# Shaping an antibody Fv against a ribonuclease P protein

The target is the ribonuclease P protein component from Coriobacteriia.

Target sequence: MQTIKSHQDFERVFTQGKRLNHPLIRMVICDCVSEGDPARVAFAAAKRLGNAVVRNRSKRVLREAARSCQLPIEGREIILFATPRTRSASPEEMREALQTLLRRARVAAPSARS

Starting Fv, numbered sequentially along each chain: VH: QVQLQESGAEVMKPGASVKISCKATGYTFTDYKIEWMKQRPGGGLEYIGEIDPKDGFTYYNEKFKGKATFTADTSSNTAYMQLSSLTSEDSAVYYCARFINIIDYWGQGTTLTVSS VL: DIELTQSPATLSVTPGDSVSLSCRASQSVRIGVHWYQQKSHEPPRLLIKYAKTLESGIPSRFSGSGSGTDFTLSINSVETEDFGMYFCGQDWDYPITFGGGTKLEIK

This is the structural model for those sequences.
Amino acid sequence: MQTIKSHQDFERVFTQGKRLNHPLIRMVICDCVSEGDPARVAFAAAKRLGNAVVRNRSKRVLREAARSCQLPIEGREIILFATPRTRSASPEEMREALQTLLRRARVAAPSARS
Amino acid sequence: QVQLQESGAEVMKPGASVKISCKATGYTFTDYKIEWMKQRPGGGLEYIGEIDPKDGFTYYNEKFKGKATFTADTSSNTAYMQLSSLTSEDSAVYYCARFINIIDYWGQGTTLTVSS
Amino acid sequence: DIELTQSPATLSVTPGDSVSLSCRASQSVRIGVHWYQQKSHEPPRLLIKYAKTLESGIPSRFSGSGSGTDFTLSINSVETEDFGMYFCGQDWDYPITFGGGTKLEIK
């Protein structure tokens, strides 16, 4: 899974993307603008969510949800933000949350793995 | 041209309910969330919450849960906020605003006065 | 909730003066701070987005800077139309929050 690695790329997606909320995940989604740009994803947890252990657990939960929904999505850059409820949500709840957000963003459902 | 037109000023008695409307023109209503804010005399702005008109998803600031209720009517491109059990603390100007990744356009505001 | 503290509360100046308004967040909001102007009896108007980007149609005498917790709105050579209230707001984390405002008034 390719990730957004530079500070500048993260901020570009954050400032230009569409933002969608769910109780378990907040999502920012942006079209890739250049030919050959890789589809990428980033995971964020704000400091108010807790100490480093809590934040790292929340990011791990987000990564698992992204994997189960086959992120990254071609042509898209996505940031997933944890909420206070992220770290204690079940894998199935997280998968369903992300699927809902992708549908609300008008992105084709990514769950069709053969 | 983007415009958010709110309903007119309201004078209400304590205990009543009021429904404020916010009609959107000049853009695709379902592509943007609608944010609601409260501004009391003295100027401070408070965020009440938001609605996504595409599917009716709502988020409420915990401070306003039970006080405010959001709906949206995509056939008329209008968002609504209902305020219940009014008290004098609800006297304020209420704004709707458009959001996709920032609050970029605000309605003109609806003045609500709650008095006996 | 992330608190935004604006200072000063009031700034009295003569047209032609240059001023800076401060906004401090209780925890990092990265660049997720925006500046709004509100004149008497009007809704807020967006001036600066994402700490430093000037909104279309806003005069270049306005500028913004900062990241993380400390943000500044600067007005170079204040004009009479600039008097009013200035708010910062953050949308990095929910709920969205606003500062208490700085009143820019004529001396």

Every structure and binding outcome here comes from computation, and nothing has been measured.

## Salt bridges to R104 and R19

Would H:D55→N/L:D91→Y compromise the binder's hold on the target? (H: and L: mark the heavy and light chains; target residues have no prefix.) Yes, the predicted hold is far weaker, and the variant has no reliable bound structure.

In the starting design, H:D55 forms a salt bridge with R104, and L:D91 forms one with R19. Both replacements remove a negative charge, and tyrosine also adds bulk, so either could be responsible. The starting design remains the template, the best design so far and the basis for the next round.

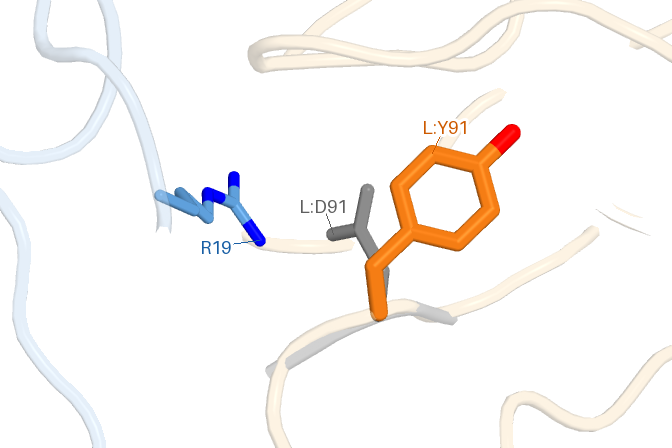
L:D91→Y beside R19, laid onto the template's pose, with the old side chain gray, the new one orange and the target blue. Here and below, any dashes link polar atoms that lie close in one sampled model; the text counts only contacts that most of the models share.

## The heavy-chain loops and their light-chain neighbors

What happens to affinity when H:I100→W is introduced? Predicted affinity rises.

Like isoleucine, the tryptophan in CDR-H3 rests against K18 and pairs its backbone with that of R19. Elsewhere, the backbone of H:D31 gains a hydrogen bond to K18, while H:D52 loses its salt bridge to R104. The broad ring may cover the lysine's hydrocarbon stem better. H:W100 joins the template.

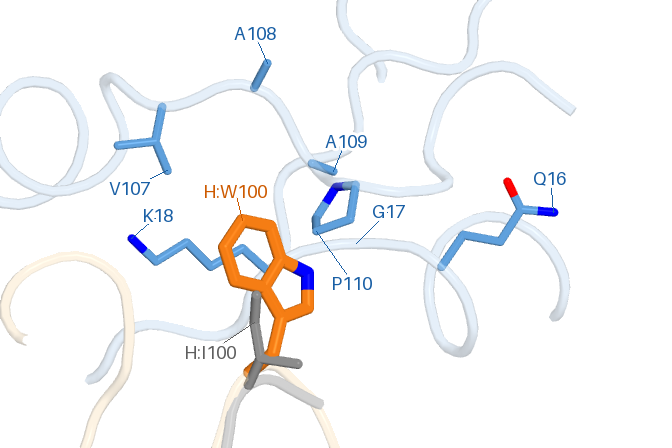
H:I100→W with Q16, G17, K18 and the stretch from V107 to P110.

Would H:K54→E/L:G32→A make a stronger or a weaker candidate? Stronger, according to the prediction.

H:K54 touches R104 and hydrogen-bonds to its backbone, but also sits near the like charge of K18. Glutamate removes that repulsion, though it only grazes R104 and R106. In CDR-L1, alanine's methyl group settles against F14, which glycine hardly reaches. This round cannot divide the credit, and both changes enter the template.

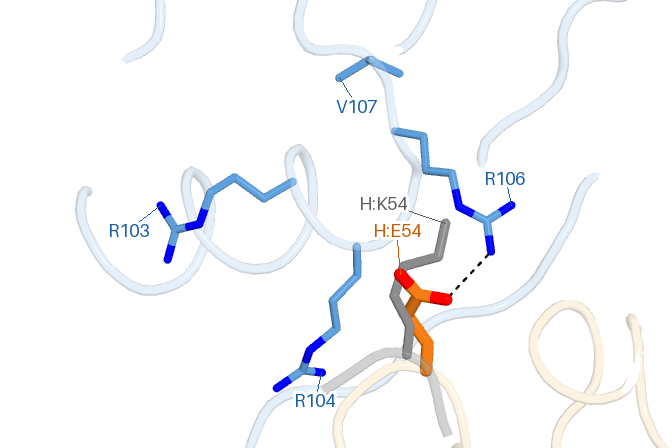
H:K54→E with R103, R104, R106 and V107.

What does H:F99→E do to the interaction? Nothing notable; the modelled interaction holds.

The phenylalanine lies against R19, whereas glutamate makes only a glancing contact and no salt bridge. Nearby, H:W100 gains contact with G17, and H:N101 shifts a hydrogen bond from the backbone of T15 to that of F14. These adjustments may offset the lost ring. The template keeps H:F99.

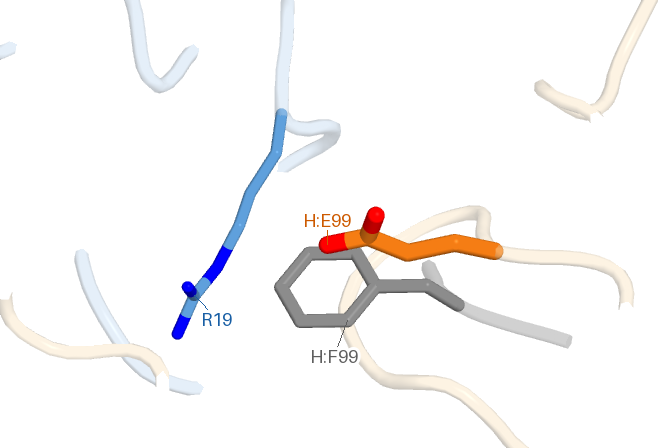
H:F99→E next to R19.

Does H:D55→Y raise, lower or preserve binding? It lowers predicted binding sharply, leaving no dependable placement on the target.

The aspartate in CDR-H2 both lies against R104 and pairs with its charge. Tyrosine is neutral and much larger, so lost attraction, crowding or both could explain the drop. The template keeps H:D55.

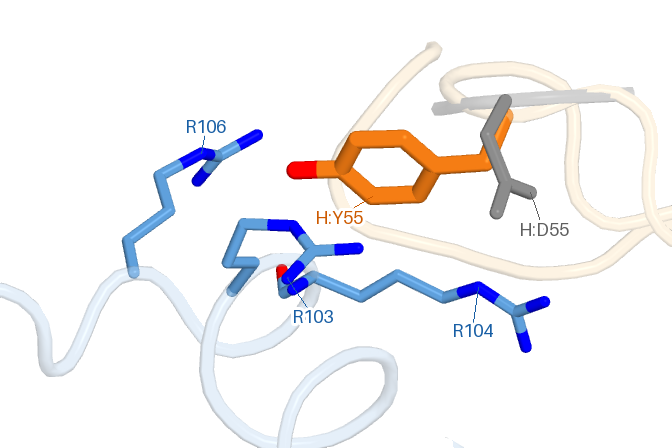
H:D55→Y laid onto the template's pose, with R103, R104 and R106.

## CDR-H1 beside the R19–N21 strand

Would H:K33→Q loosen the binder's grip? Unlikely; the predicted grip stays about the same.

The lysine only brushes R19 and N21. Glutamine adds a hydrogen bond to the backbone of R19, and H:D52 recovers its salt bridge with R104. The contacts look better but do not explain the flat result, and the change is not kept.

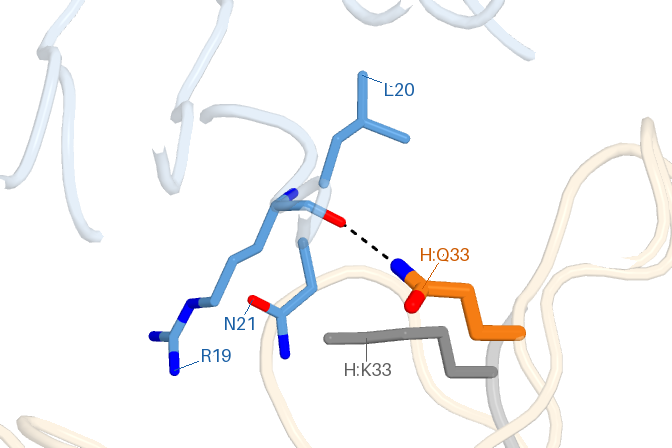
H:K33→Q with R19, L20 and N21.

How does affinity respond to H:K33→L? Computed affinity holds steady.

Leucine skims R19, L20 and R104. H:D52 again pairs with R104, and H:W100 gains a hydrogen bond to the backbone of Q16. Charged, polar and hydrophobic side chains all fare alike here, which suggests the position contributes little. The template retains H:K33.

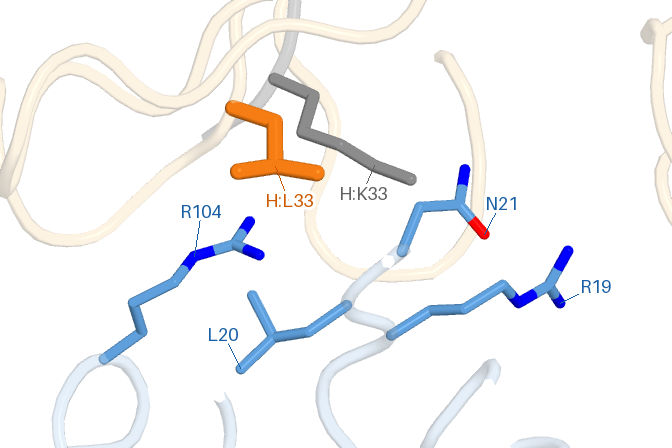
H:K33→L with R19, L20, N21 and R104.

## CDR-L3 and CDR-H2

Is the L:D93→E variant a stronger or a weaker candidate? Neither; it is predicted to be about equivalent.

Aspartate forms salt bridges with R26 and R48 and lies against the latter. The longer glutamate keeps only the R48 bridge, while H:E54 gains contact with R104. Keeping a negative charge near R48 may be enough. L:D93 stays.

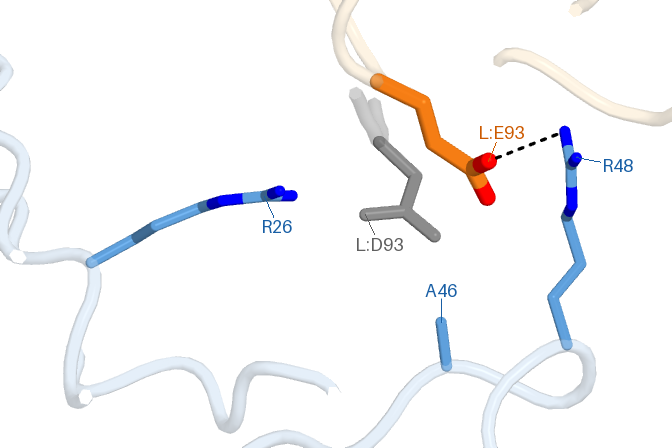
L:D93→E with R26, A46 and R48.

What effect does H:F57→V have on the interaction? It greatly loosens the predicted interaction, and no convincing complex emerges.

The phenylalanine ring spreads across N21, H22, P23 and R104. Valine is also hydrophobic, but it is short and branched and probably cannot span that surface. The template keeps its ring.

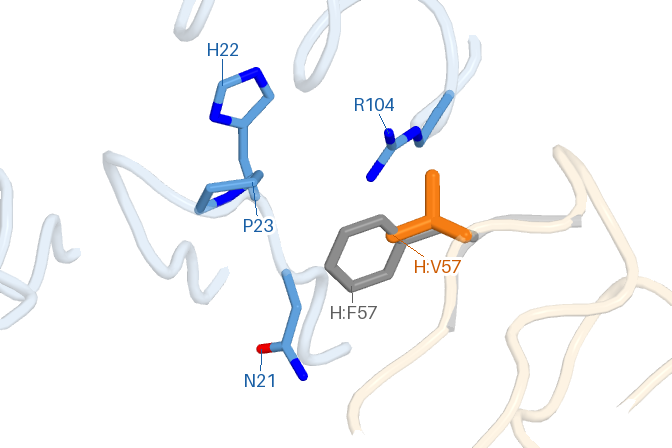
H:F57→V laid onto the template's pose, with N21, H22, P23 and R104.

## CDR-L2 against the helix

Does L:Y50→N increase, reduce or maintain binding? It maintains predicted binding.

The tyrosine leans on F14 and T15 and hydrogen-bonds to R19, while asparagine keeps only the T15 contact. The loss may be affordable because, in the template, L:A32 and L:W92 also cover F14 and L:D91 also holds R19. With no gain, L:Y50 remains.

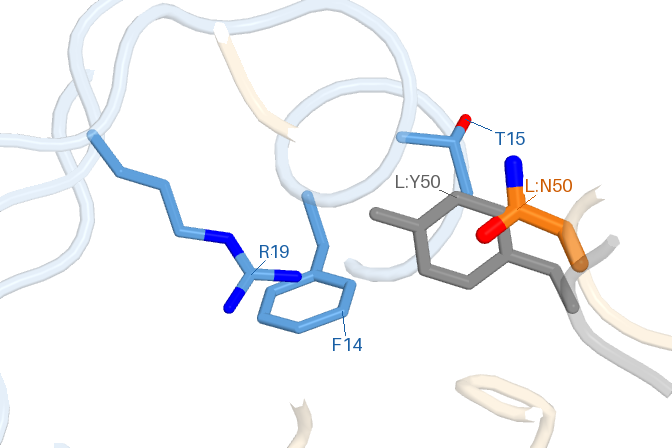
L:Y50→N with F14, T15 and R19.

## Around R106

Would H:T30→N weaken the hold on the target? Probably not; the modelled hold is much the same.

Threonine is at the edge of contact with K18, and asparagine is just as marginal with R106. H:E54 settles against R104 and R106 without evident benefit. This looks like a tolerant rim position, and the template is unchanged.

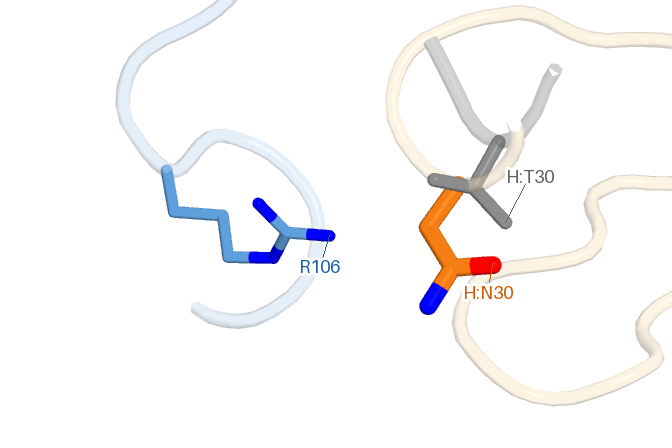
H:T30→N near R106.

What happens to affinity when H:E54→K restores the original lysine? Predicted affinity stays level.

Lysine regains close contact with R104 but brings its positive charge near R106, and these effects may cancel. The variant still carries L:A32, so the earlier gain from H:K54→E/L:G32→A probably comes mostly from alanine meeting F14. The template continues with H:E54.

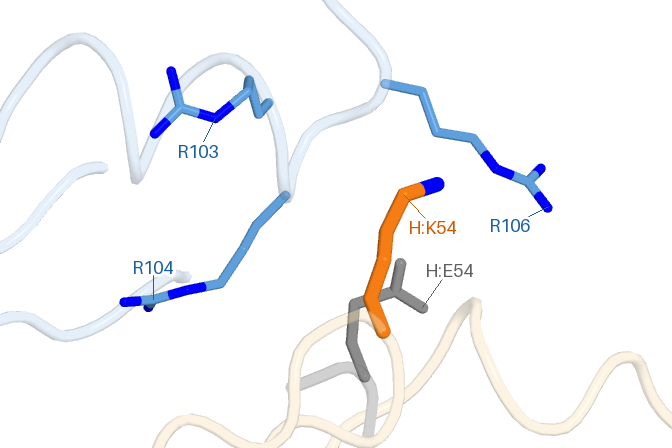
H:E54→K with R103, R104 and R106.

## CDR-H3 and the light chain along H7–R19

Would H:N101→L/L:Y50→I give a stronger or a weaker candidate? A far weaker one in the prediction, with no trustworthy binding arrangement.

H:N101 hydrogen-bonds to the backbone of T15 and G17, where the target's helix ends, and its own backbone bonds to R19. Leucine's side chain cannot form hydrogen bonds, and isoleucine cannot replace the bond from L:Y50 to R19. Since L:Y50→N is tolerated, H:N101→L is the likelier cause, although the branched isoleucine could bring problems of its own. Neither change is kept.

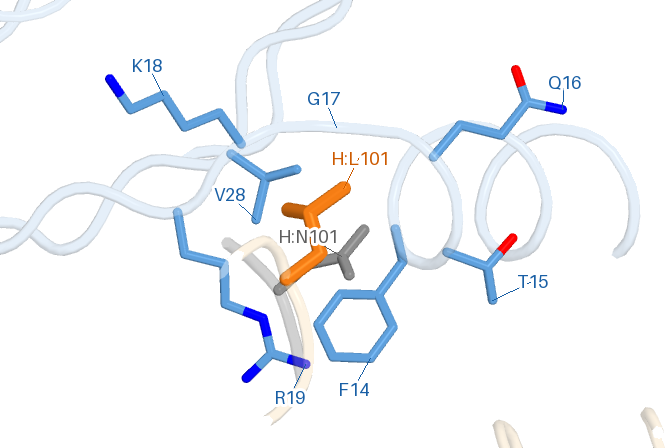
H:N101→L laid onto the template's pose, with F14 through R19 and V28.

What does H:N101→S/L:D91→Y do to the interaction? It loosens the computed interaction severely, and the binder's position becomes uncertain.

Serine is polar but may be too short to reach the backbone of T15 and G17. Tyrosine removes the charge that pairs with R19. Both variants containing L:D91→Y fare badly, as do both that replace H:N101, but neither position is changed alone, so the cause stays unresolved. The template stands.

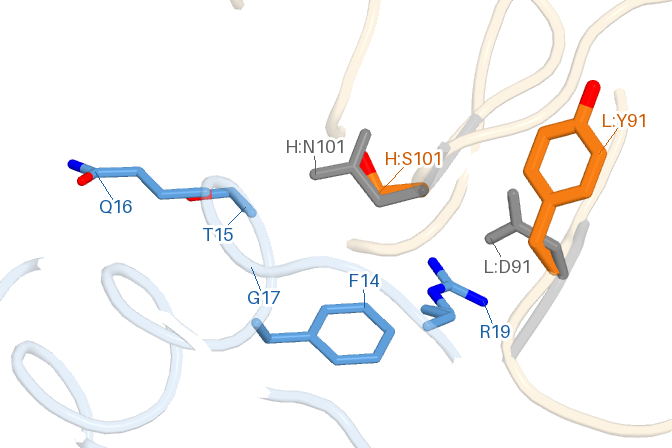
H:N101→S/L:D91→Y laid onto the template's pose, with F14 through G17 and R19.

Does H:W100→Q/L:R30→M raise, lower or preserve binding? It preserves predicted binding.

Glutamine keeps the K18 contact and the backbone pairing with R19. It lacks the hydrogen bond that tryptophan makes to the G17 backbone in this template, and H:D31 loses its bond to K18. Methionine gives up arginine's hydrogen bond to H7 but lies along H7, F10 and E11. That wider packing may offset a loss in CDR-H3, or both changes may be neutral. Neither is adopted.

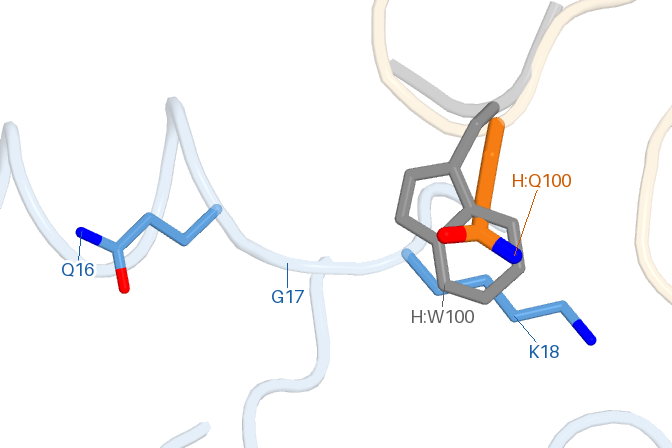
H:W100→Q with Q16, G17 and K18.

## The whole interface

The best design carries H:K54→E/H:I100→W/L:G32→A. It is predicted to bind far better than the starting Fv, and its interface is modelled with confidence.

Final sequence: VH: QVQLQESGAEVMKPGASVKISCKATGYTFTDYKIEWMKQRPGGGLEYIGEIDPEDGFTYYNEKFKGKATFTADTSSNTAYMQLSSLTSEDSAVYYCARFWNIIDYWGQGTTLTVSS VL: DIELTQSPATLSVTPGDSVSLSCRASQSVRIAVHWYQQKSHEPPRLLIKYAKTLESGIPSRFSGSGSGTDFTLSINSVETEDFGMYFCGQDWDYPITFGGGTKLEIK

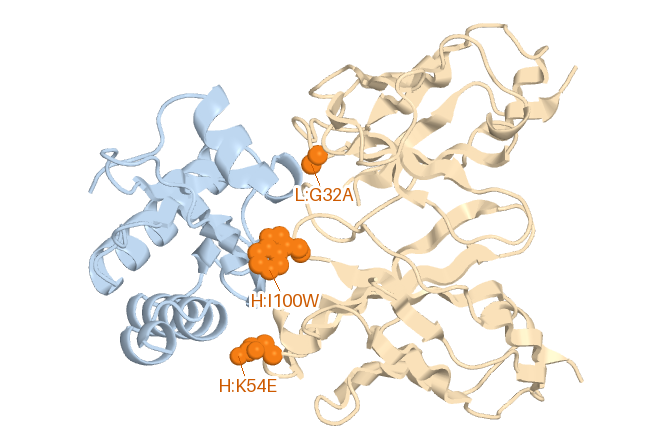
The final complex, with the target pale blue, the binder pale orange and the side chains that differ from the start as orange spheres.

The predictions favor a binder that meets this arginine-rich surface with well-placed acids and broad rings. The clearest evidence is in CDR-H2, for a small acid at H:D55 facing R104 and an aromatic at H:F57 covering N21 through P23. Paired changes suggest also keeping the acid at L:D91 for R19 and the amide at H:N101 for the backbone at the helix end. The gains point to a large ring at H:W100 over K18 and, probably, a methyl group at L:A32 against F14. L:W92 covers F10, F14 and F81, though no round tests it.

There is more freedom at H:T30, H:K33, H:E54, H:F99 and L:Y50, and either acid serves at L:D93, but an extra charge or hydrogen bond does not by itself improve predicted binding. The predictions argue against shrinking H:F57, putting bulky neutral residues in place of the acids facing R104 and R19, and replacing H:N101 together with a light-chain partner of R19.